# Side-chain swaps in a minibinder against HlyU

The target was the transcriptional activator HlyU from Pseudomonadota.

Target sequence: MSLFSKLFGGASGRAKTPEAEPEEYKGFAIHPAPIEESGRWRVAARIEKQVDGEDKVHQLIRADTLDSRDAATEASVNKAKQMIDEQGERLFG

Starting binder sequence: SEERREYYEALVKIQDLKFKYQRNGKDREAYRLAKKILPLLLSKNEKKRKEAIKFVKSLFKNQ

Predicted structure:
Amino acid sequence: MSLFSKLFGGASGRAKTPEAEPEEYKGFAIHPAPIEESGRWRVAARIEKQVDGEDKVHQLIRADTLDSRDAATEASVNKAKQMIDEQGERLFG
Amino acid sequence: SEERREYYEALVKIQDLKFKYQRNGKDREAYRLAKKILPLLLSKNEKKRKEAIKFVKSLFKNQ
């Protein structure tokens, strides 16, 4: 369940956000979570890491949309990896 | 809906600016975005969210 669905109470977000297996990358867990918008899929992911015993979460959301959920899922993972490479744990701050 | 799209676009713009500042060693500017603007966009108070969205759109309207 994405944070954005909770903020707007959108039931379609729950139905349209299938759970993909998380990908581990440099100690981060990447949960791709593309968002359906008007027949396209916005690139988005939940990025998690346990830091000092605390679960830290970043809700990555991008301007990019693609015609296919599978393509957006792949793009979401790739963008998340890029952000982890650039920011490391500063992603959470 | 149009409001949801405007909200996502505002979030994207602020996240990109925060990351740009962090990438360029401008930590004070990134901190300001993370502590002053992002909490308003993520607020449960609809008026605060709408005001934050308008502020972000105004900030980037010449982009």

All structures and effects on binding described here were computed, not measured.

## Glu9 to Asp, Leu11 to Ile

Both swaps fell in helix 1 of the starting binder, which had no reliable placement from which to read contacts. The variant was predicted to bind better and became the running best. Asp9 formed a salt bridge with target Arg42, and Ile11 rested against target Ile61. Either the charge pairing or the hydrophobic fit could have helped.

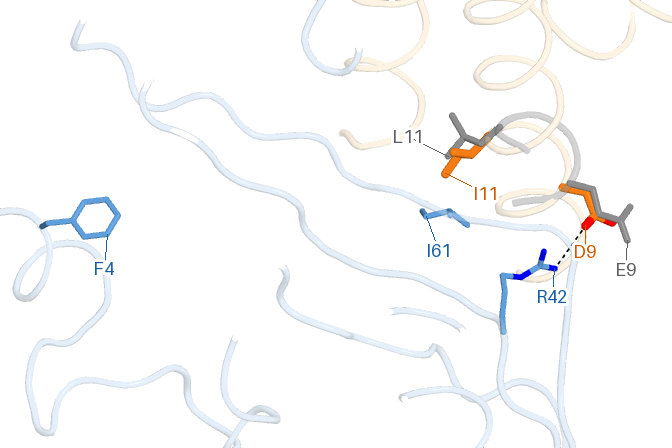
Leu11 to Ile and Glu9 to Asp, with old side chains gray, new ones orange, and target Phe4, Arg42 and Ile61 blue. In every panel, a dashed line is a polar contact in that particular model; the text counts only contacts that most of the models share.

## Asp9 to Ile, Val12 to Ile, Gln15 to Leu, Ala34 to Ser

Besides Asp9's salt bridge, Val12 had covered target Ile61, Arg62 and Ala63, while Gln15 hydrogen-bonded to the backbone of target Gln59 and Ile61. Ala34, in helix 2, grazed target Gly93. Predicted binding was much weaker, with no dependable docking. Leucine's side chain cannot hydrogen-bond to a strand, one plausible cause among several.

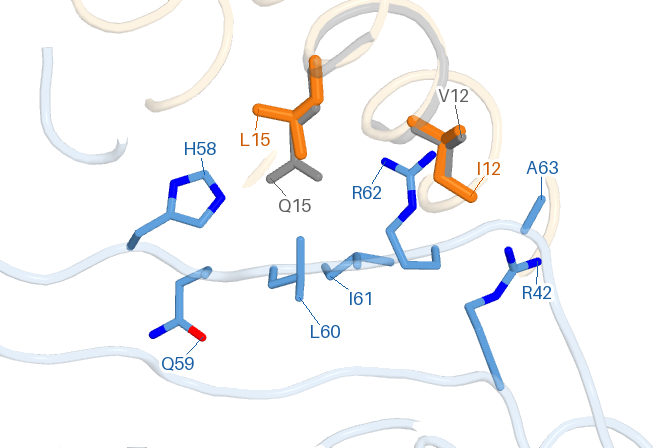
Val12 to Ile and Gln15 to Leu, overlaid on the earlier pose beside target Gln59, Ile61 and Arg62.

## Gln15 to Val, Lys18 to Phe

Both helix 1 residues had bonded to target backbone, Gln15 along the strand and Lys18 at Leu91. These swaps were predicted to impair binding severely. The binder's position became uncertain, perhaps because hydrophobic side chains left those backbone groups without partners.

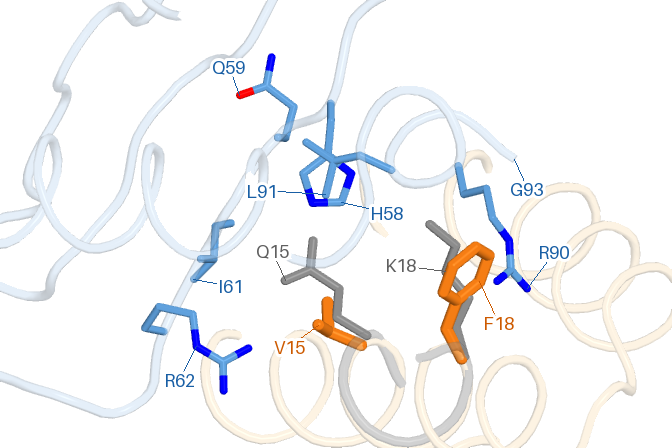
Gln15 to Val and Lys18 to Phe on the earlier pose, with target Gln59, Ile61 and Leu91.

## Asp9 to Glu, Ser58 to Lys

Asp9 had paired with target Arg42, whereas Ser58, in helix 3, had no lasting contact. Predicted binding was essentially unchanged, and the running best stayed. Glu9 lost the salt bridge and binder Tyr8 left target Ile61, suggesting that the bridge was dispensable and that Ile11 may have mattered more in the first variant.

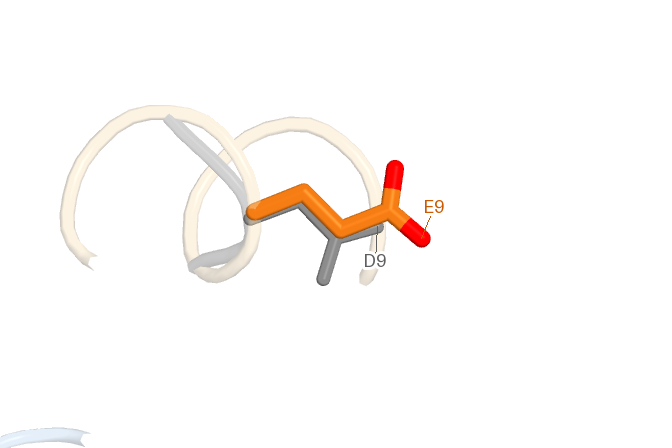
Asp9 to Glu, with the old binder superposed on the new pose and no target residue close enough to draw.

## Tyr8 to Gln, Val12 to Leu, Gln15 to Asn, Asp16 to Gly

Flanking the contacts of Val12 and Gln15, Tyr8 had lain against target Ile35, Arg42 and Ile61, and Asp16 had formed a salt bridge with target Arg62. This was a far poorer predicted binder, with no clear placement. An aromatic ring and a charge were gone, glycine may have loosened the helix, and asparagine may have been too short to reach the strand.

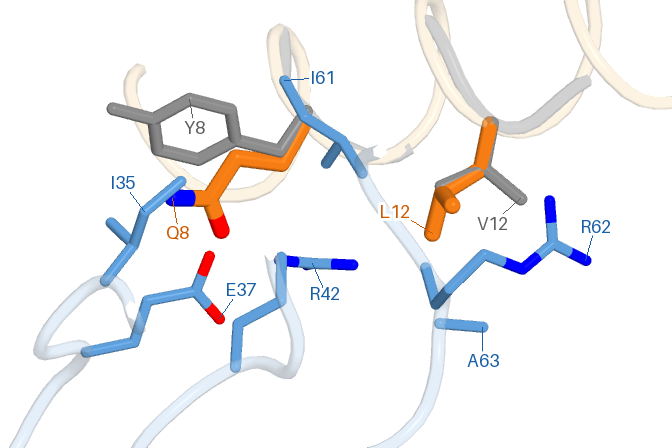
Tyr8 to Gln and Val12 to Leu on the earlier pose, near target Ile35, Arg42 and Ile61.

## Arg5 to Asn, Gln15 to Met

Arg5, in helix 1, had only brushed target Glu37, Ser38 and Arg42, while Gln15 held the strand. The pair was predicted to diminish binding greatly, and no convincing complex emerged. Given Arg5's light contact, suspicion fell on methionine, which has glutamine's reach without its amide.

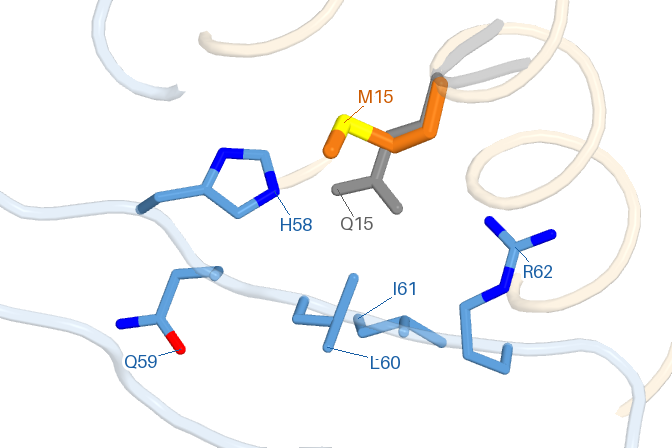
Gln15 to Met, overlaid on the earlier pose along target His58 through Arg62.

## Arg5 to Trp, Asp9 to Tyr, Gln15 to Thr

Arg5 and Asp9 had sat by target Arg42, and Gln15 by target Gln59 and Ile61. The variant was predicted to bind far worse and could not be placed reliably. The large rings may have crowded the site, and threonine was probably too short to replace glutamine.

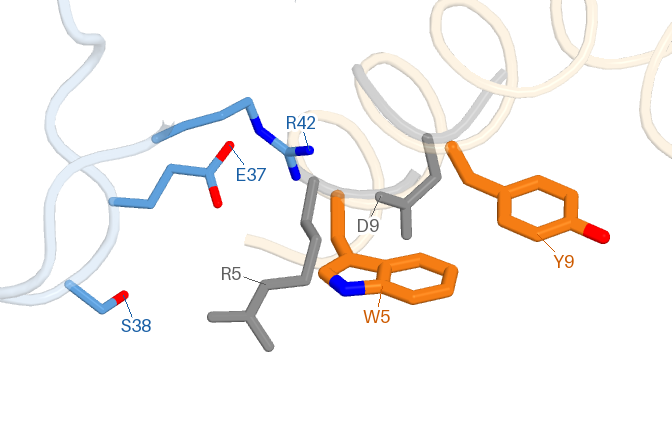
Arg5 to Trp and Asp9 to Tyr on the earlier pose, with target Glu37, Ser38 and Arg42.

## Gln15 to Leu, Asp16 to Gln, Ala34 to Asp

Gln15 had bonded to the strand, Asp16 had paired with target Arg62, and Ala34 had skimmed target Gly93. Predicted binding weakened sharply, leaving the docking unresolved. Losing the backbone bonds together with the neighboring charge pair was a likely reason.

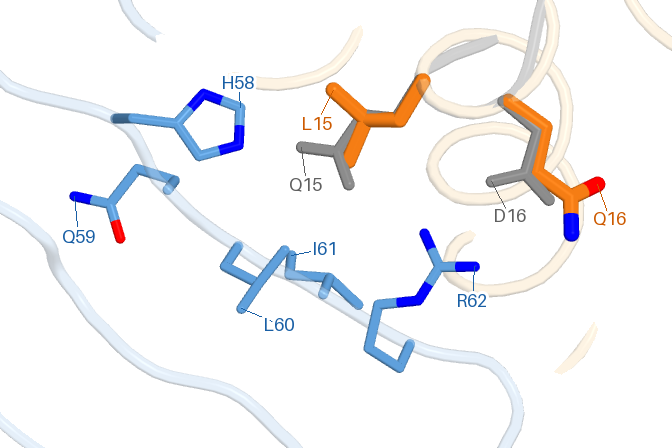
Gln15 to Leu and Asp16 to Gln on the earlier pose, beside target Gln59, Ile61 and Arg62.

## Pro39 to Glu, Ser58 to Glu

Neither Pro39 in helix 2 nor Ser58 had consistently touched the target. The swaps were predicted to improve binding and were kept. Neither glutamate made lasting contact, but binder Lys18 moved its backbone bond from target Leu91 to Gly93, where binder Lys35 also settled. Binder Asp27 lost its salt bridge to target Arg90. Removing a proline may have steadied helix 2.

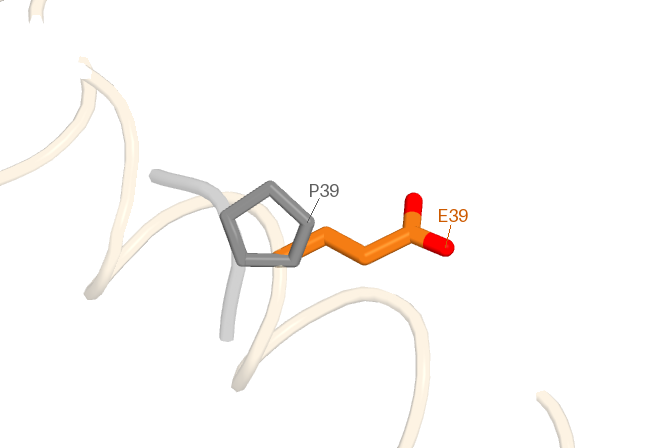
Pro39 to Glu, with no target residue near enough to show.

## Val12 to Ala, Glu29 to Lys, Ile53 to Leu

Val12 had touched target Ile61, Arg62 and Ala63; Glu29 in helix 2 and Ile53 in helix 3 had no regular partners. Predicted binding was stronger, making this the running best. Ala12 retained target Arg62 and Ala63, while binder Arg4 lost a backbone bond to target Glu36. A methyl group may fit that Arg62 loop more comfortably, though the swap was not isolated.

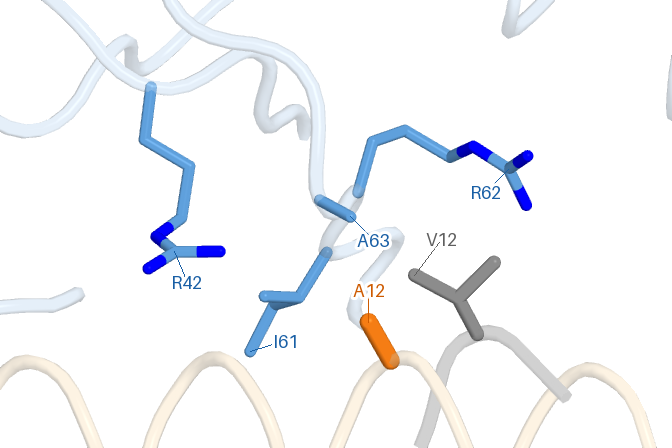
Val12 to Ala among target Arg42, Ile61, Arg62 and Ala63.

## Arg5 to Leu, Tyr8 to Trp, Gln15 to Lys, Lys18 to Ser

Arg5 had hydrogen-bonded to target Ser38, and Gln15 and Lys18 to target backbone. Tyr8 had nestled among target Leu3, Leu7, Ile35, Arg42 and Ile61. The result was a much poorer predicted binder without a settled orientation. Disrupted hydrogen bonds or an oversized ring could have been responsible.

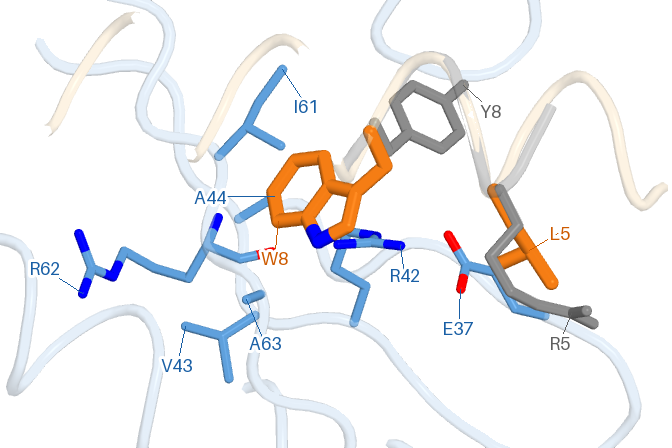
Tyr8 to Trp and Arg5 to Leu on the earlier pose, near target Glu37, Arg42 and Ile61.

## Ile11 to Leu, Ala12 to Val, Leu53 to Ile

These swaps restored starting residues. Ile11 had met target Ile61, Ala12 had met target Arg62 and Ala63, and Leu53 had no stable contact. Predicted binding was far weaker. Yet Leu11 kept its partner and Val12 added target Ile61, so lost contacts were not the explanation. Side-chain shape may have been.

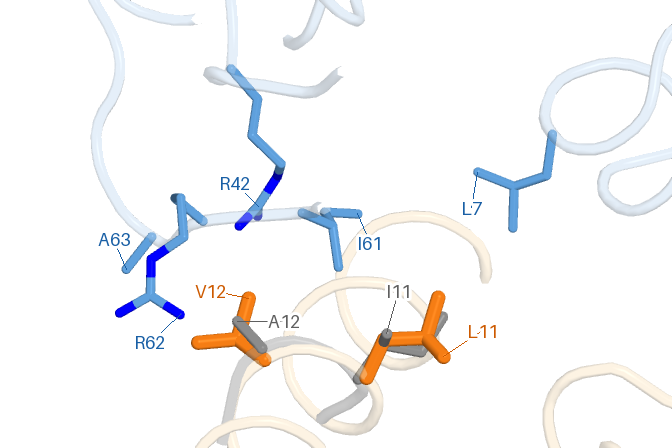
Ala12 to Val and Ile11 to Leu beside target Leu7, Ile61, Arg62 and Ala63.

## Tyr8 to Phe, Lys35 to Met, Lys44 to Leu

Tyr8 had spanned target Leu3, Leu7 and the strands, Lys35 had touched target Gly93, and loop residue Lys44 had no regular partner. Together the swaps were predicted to impair binding badly. The binder shifted: its new ring exchanged target Leu3 and Leu7 for target Phe8, Met35 met target Phe4, and Lys18 lost its backbone bond. The added hydrophobicity may have encouraged a less favorable arrangement.

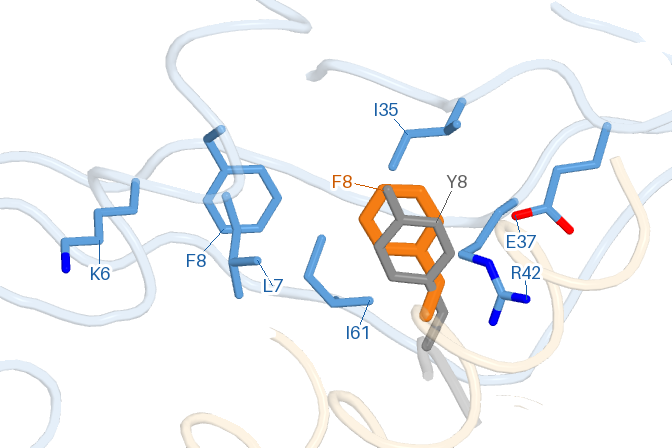
Tyr8 to Phe among target Leu7, Phe8, Ile35, Arg42 and Ile61.

## Arg4 to Glu, Lys13 to Arg, Asn45 to Ser, Val56 to Ala

Arg4, early in helix 1, had just reached target Glu36. Lys13 in that helix, Asn45 in a loop and Val56 in helix 3 had no persistent contacts. The set was predicted to boost binding and was carried forward. Glu4 formed a salt bridge with target Lys6, although Tyr8 left target Ile61. Charge reversal beside that lysine was the most visible candidate for the gain.

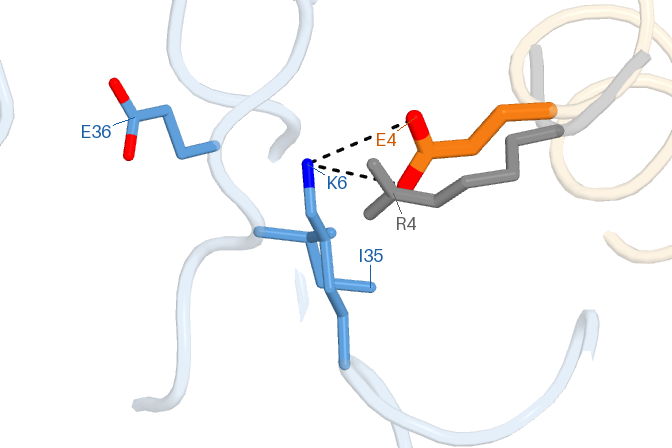
Arg4 to Glu with target Lys6, Ile35 and Glu36.

## Ser1 to Leu, Asp9 to Thr, Glu46 to Thr

Terminal Ser1 had grazed target Ser38, Asp9 had paired with target Arg42, and Glu46 in helix 3 had brushed target Met1. The variant was predicted to bind much worse. Thr9 hydrogen-bonded to Arg42, binder Tyr8 and Tyr31 gained contacts, and binder Arg49 lost target Phe4. Since Glu9 had shed the salt bridge harmlessly, disturbance around helix 3 may have contributed.

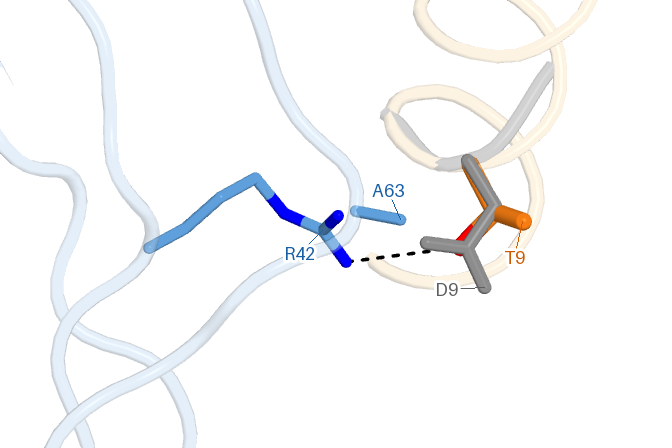
Asp9 to Thr beside target Arg42 and Ala63.

## Arg23 to Ala, Leu42 to Trp

Arg23 in helix 1 had lightly touched target Gln87, as Leu42 in helix 2 had touched target Phe4, Leu7 and Phe8. Predicted binding hardly moved, and neither swap was kept. Trp42 pressed against that hydrophobic patch plus target Gln59 and Ile61, but the extra contact brought no evident net benefit.

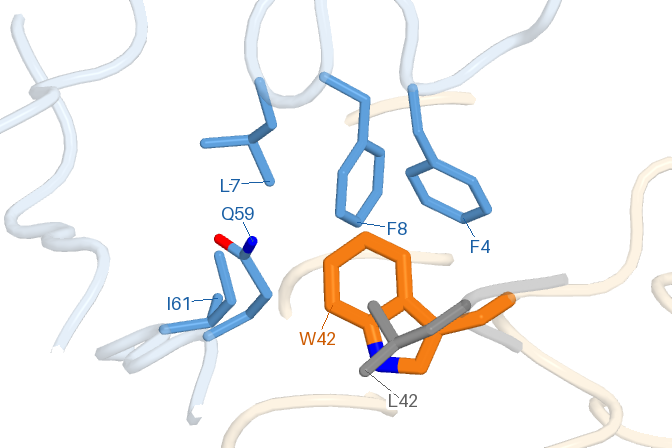
Leu42 to Trp with target Phe4, Leu7, Phe8, Gln59 and Ile61.

## Asp27 to Asn, Ala34 to Leu, Phe60 to Leu

Loop residue Asp27, Ala34 in helix 2 and Phe60 in helix 3 had no sustained target contacts. This was a better predicted binder and became the running best. The new residues also stayed off the interface, but Tyr8 regained target Ile61, Lys44 reached target Phe8, and Gln22 lost its packing against target Arg90. Repacking within the binder was a possible cause.

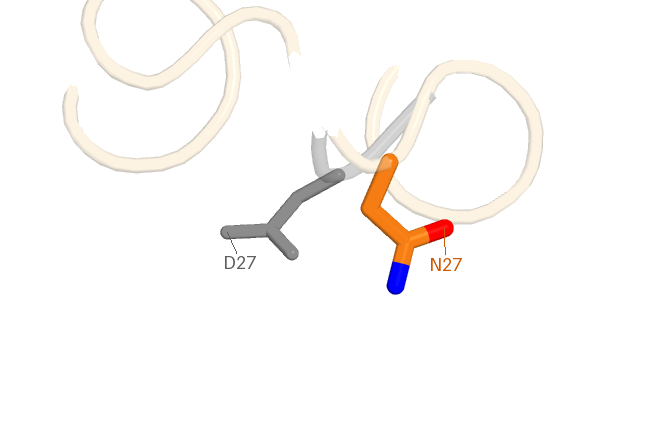
Asp27 to Asn, with no target residue within drawing range.

## Ala12 to Ser, Gln22 to Lys

Ala12 had rested on target Arg62 and Ala63, and Gln22, further along helix 1, had bonded to the backbone of target Arg90. The swaps were predicted to diminish binding. Ser12 kept only Arg62, while Lys22 lay against Arg90 without the hydrogen bond. Charge repulsion and poorer packing were both plausible costs.

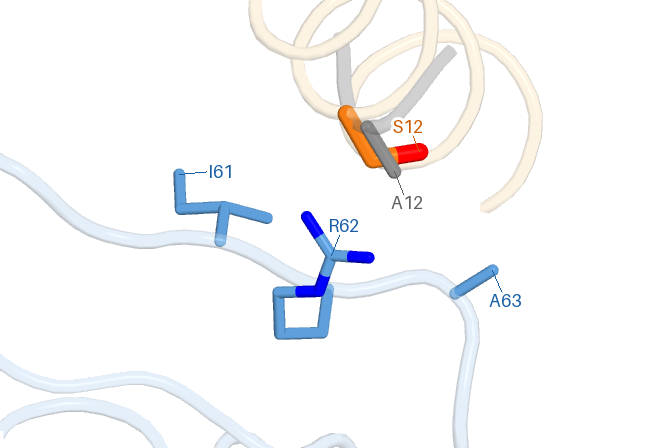
Ala12 to Ser beside target Ile61, Arg62 and Ala63.

## Ala12 to Met, Gln22 to Ala, Lys35 to Gln, Ser43 to Tyr

Ala12 had faced the target's Arg62 loop, Gln22 its Arg90 and Lys35 its Gly93, while loop residue Ser43 skimmed target Phe8. Predicted binding was drastically weaker, with no trustworthy placement. Methionine may have been too bulky, and Ala22 could not supply the side-chain hydrogen bond.

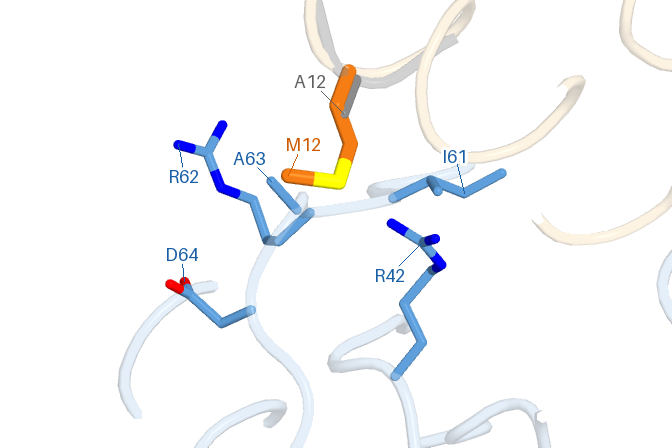
Ala12 to Met on the earlier pose, near target Ile61, Arg62, Ala63 and Asp64.

## The resulting design and what HlyU wants

The overall best was the variant that added Asn27, Leu34 and Leu60, and it was predicted to bind far better than the start, with a confidently modelled interface. It also inherited Glu4, Asp9, Ile11, Ala12, Arg13, Lys29, Glu39, Ser45, Leu53, Ala56 and Glu58.

Final binder sequence: SEEEREYYDAIARIQDLKFKYQRNGKNRKAYRLLKKILELLLSKSEKKRKEALKFAKELLKNQ

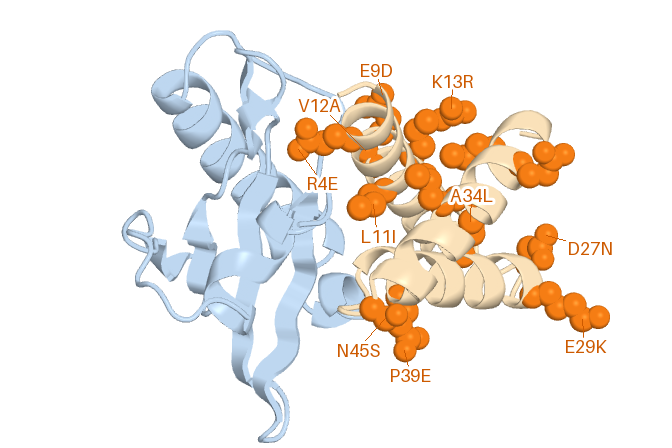
The final complex, with the target pale blue, the binder pale orange and side chains that differ from the start as orange spheres.

The predictions favored an interface carried by helix 1, with Gln15 offering its amide to the backbone of target Gln59 and Ile61. Every variant replacing it lost reliable docking, although none changed it alone. Around it, they favored Tyr8 against target Leu7, Ile35, Arg42 and Ile61, branched Ile11 on target Ile61, and small Ala12 against target Arg62 and Ala63. Binder Tyr7 covered target Leu3, Phe4 and Leu7, and binder Phe19 covered target His58, Met83, Gln87 and Leu91, but neither ring was varied.

The favored design also set acidic Glu4, Asp9 and Asp16 opposite target Lys6, Arg42 and Arg62, though the Asp9 bridge appeared dispensable. Lys18 and Gln22 hydrogen-bonded to the backbone of target Gly93 and Arg90, and Glu46 and Arg49 leaned on target Phe4.

With the caveat that swaps always came in groups, the predictions argued against replacing Gln15 or Tyr8, enlarging Ala12, or putting positive charge at position 22. Added hydrophobic contact did not ensure stronger predicted binding, whereas some swaps away from the interface improved it.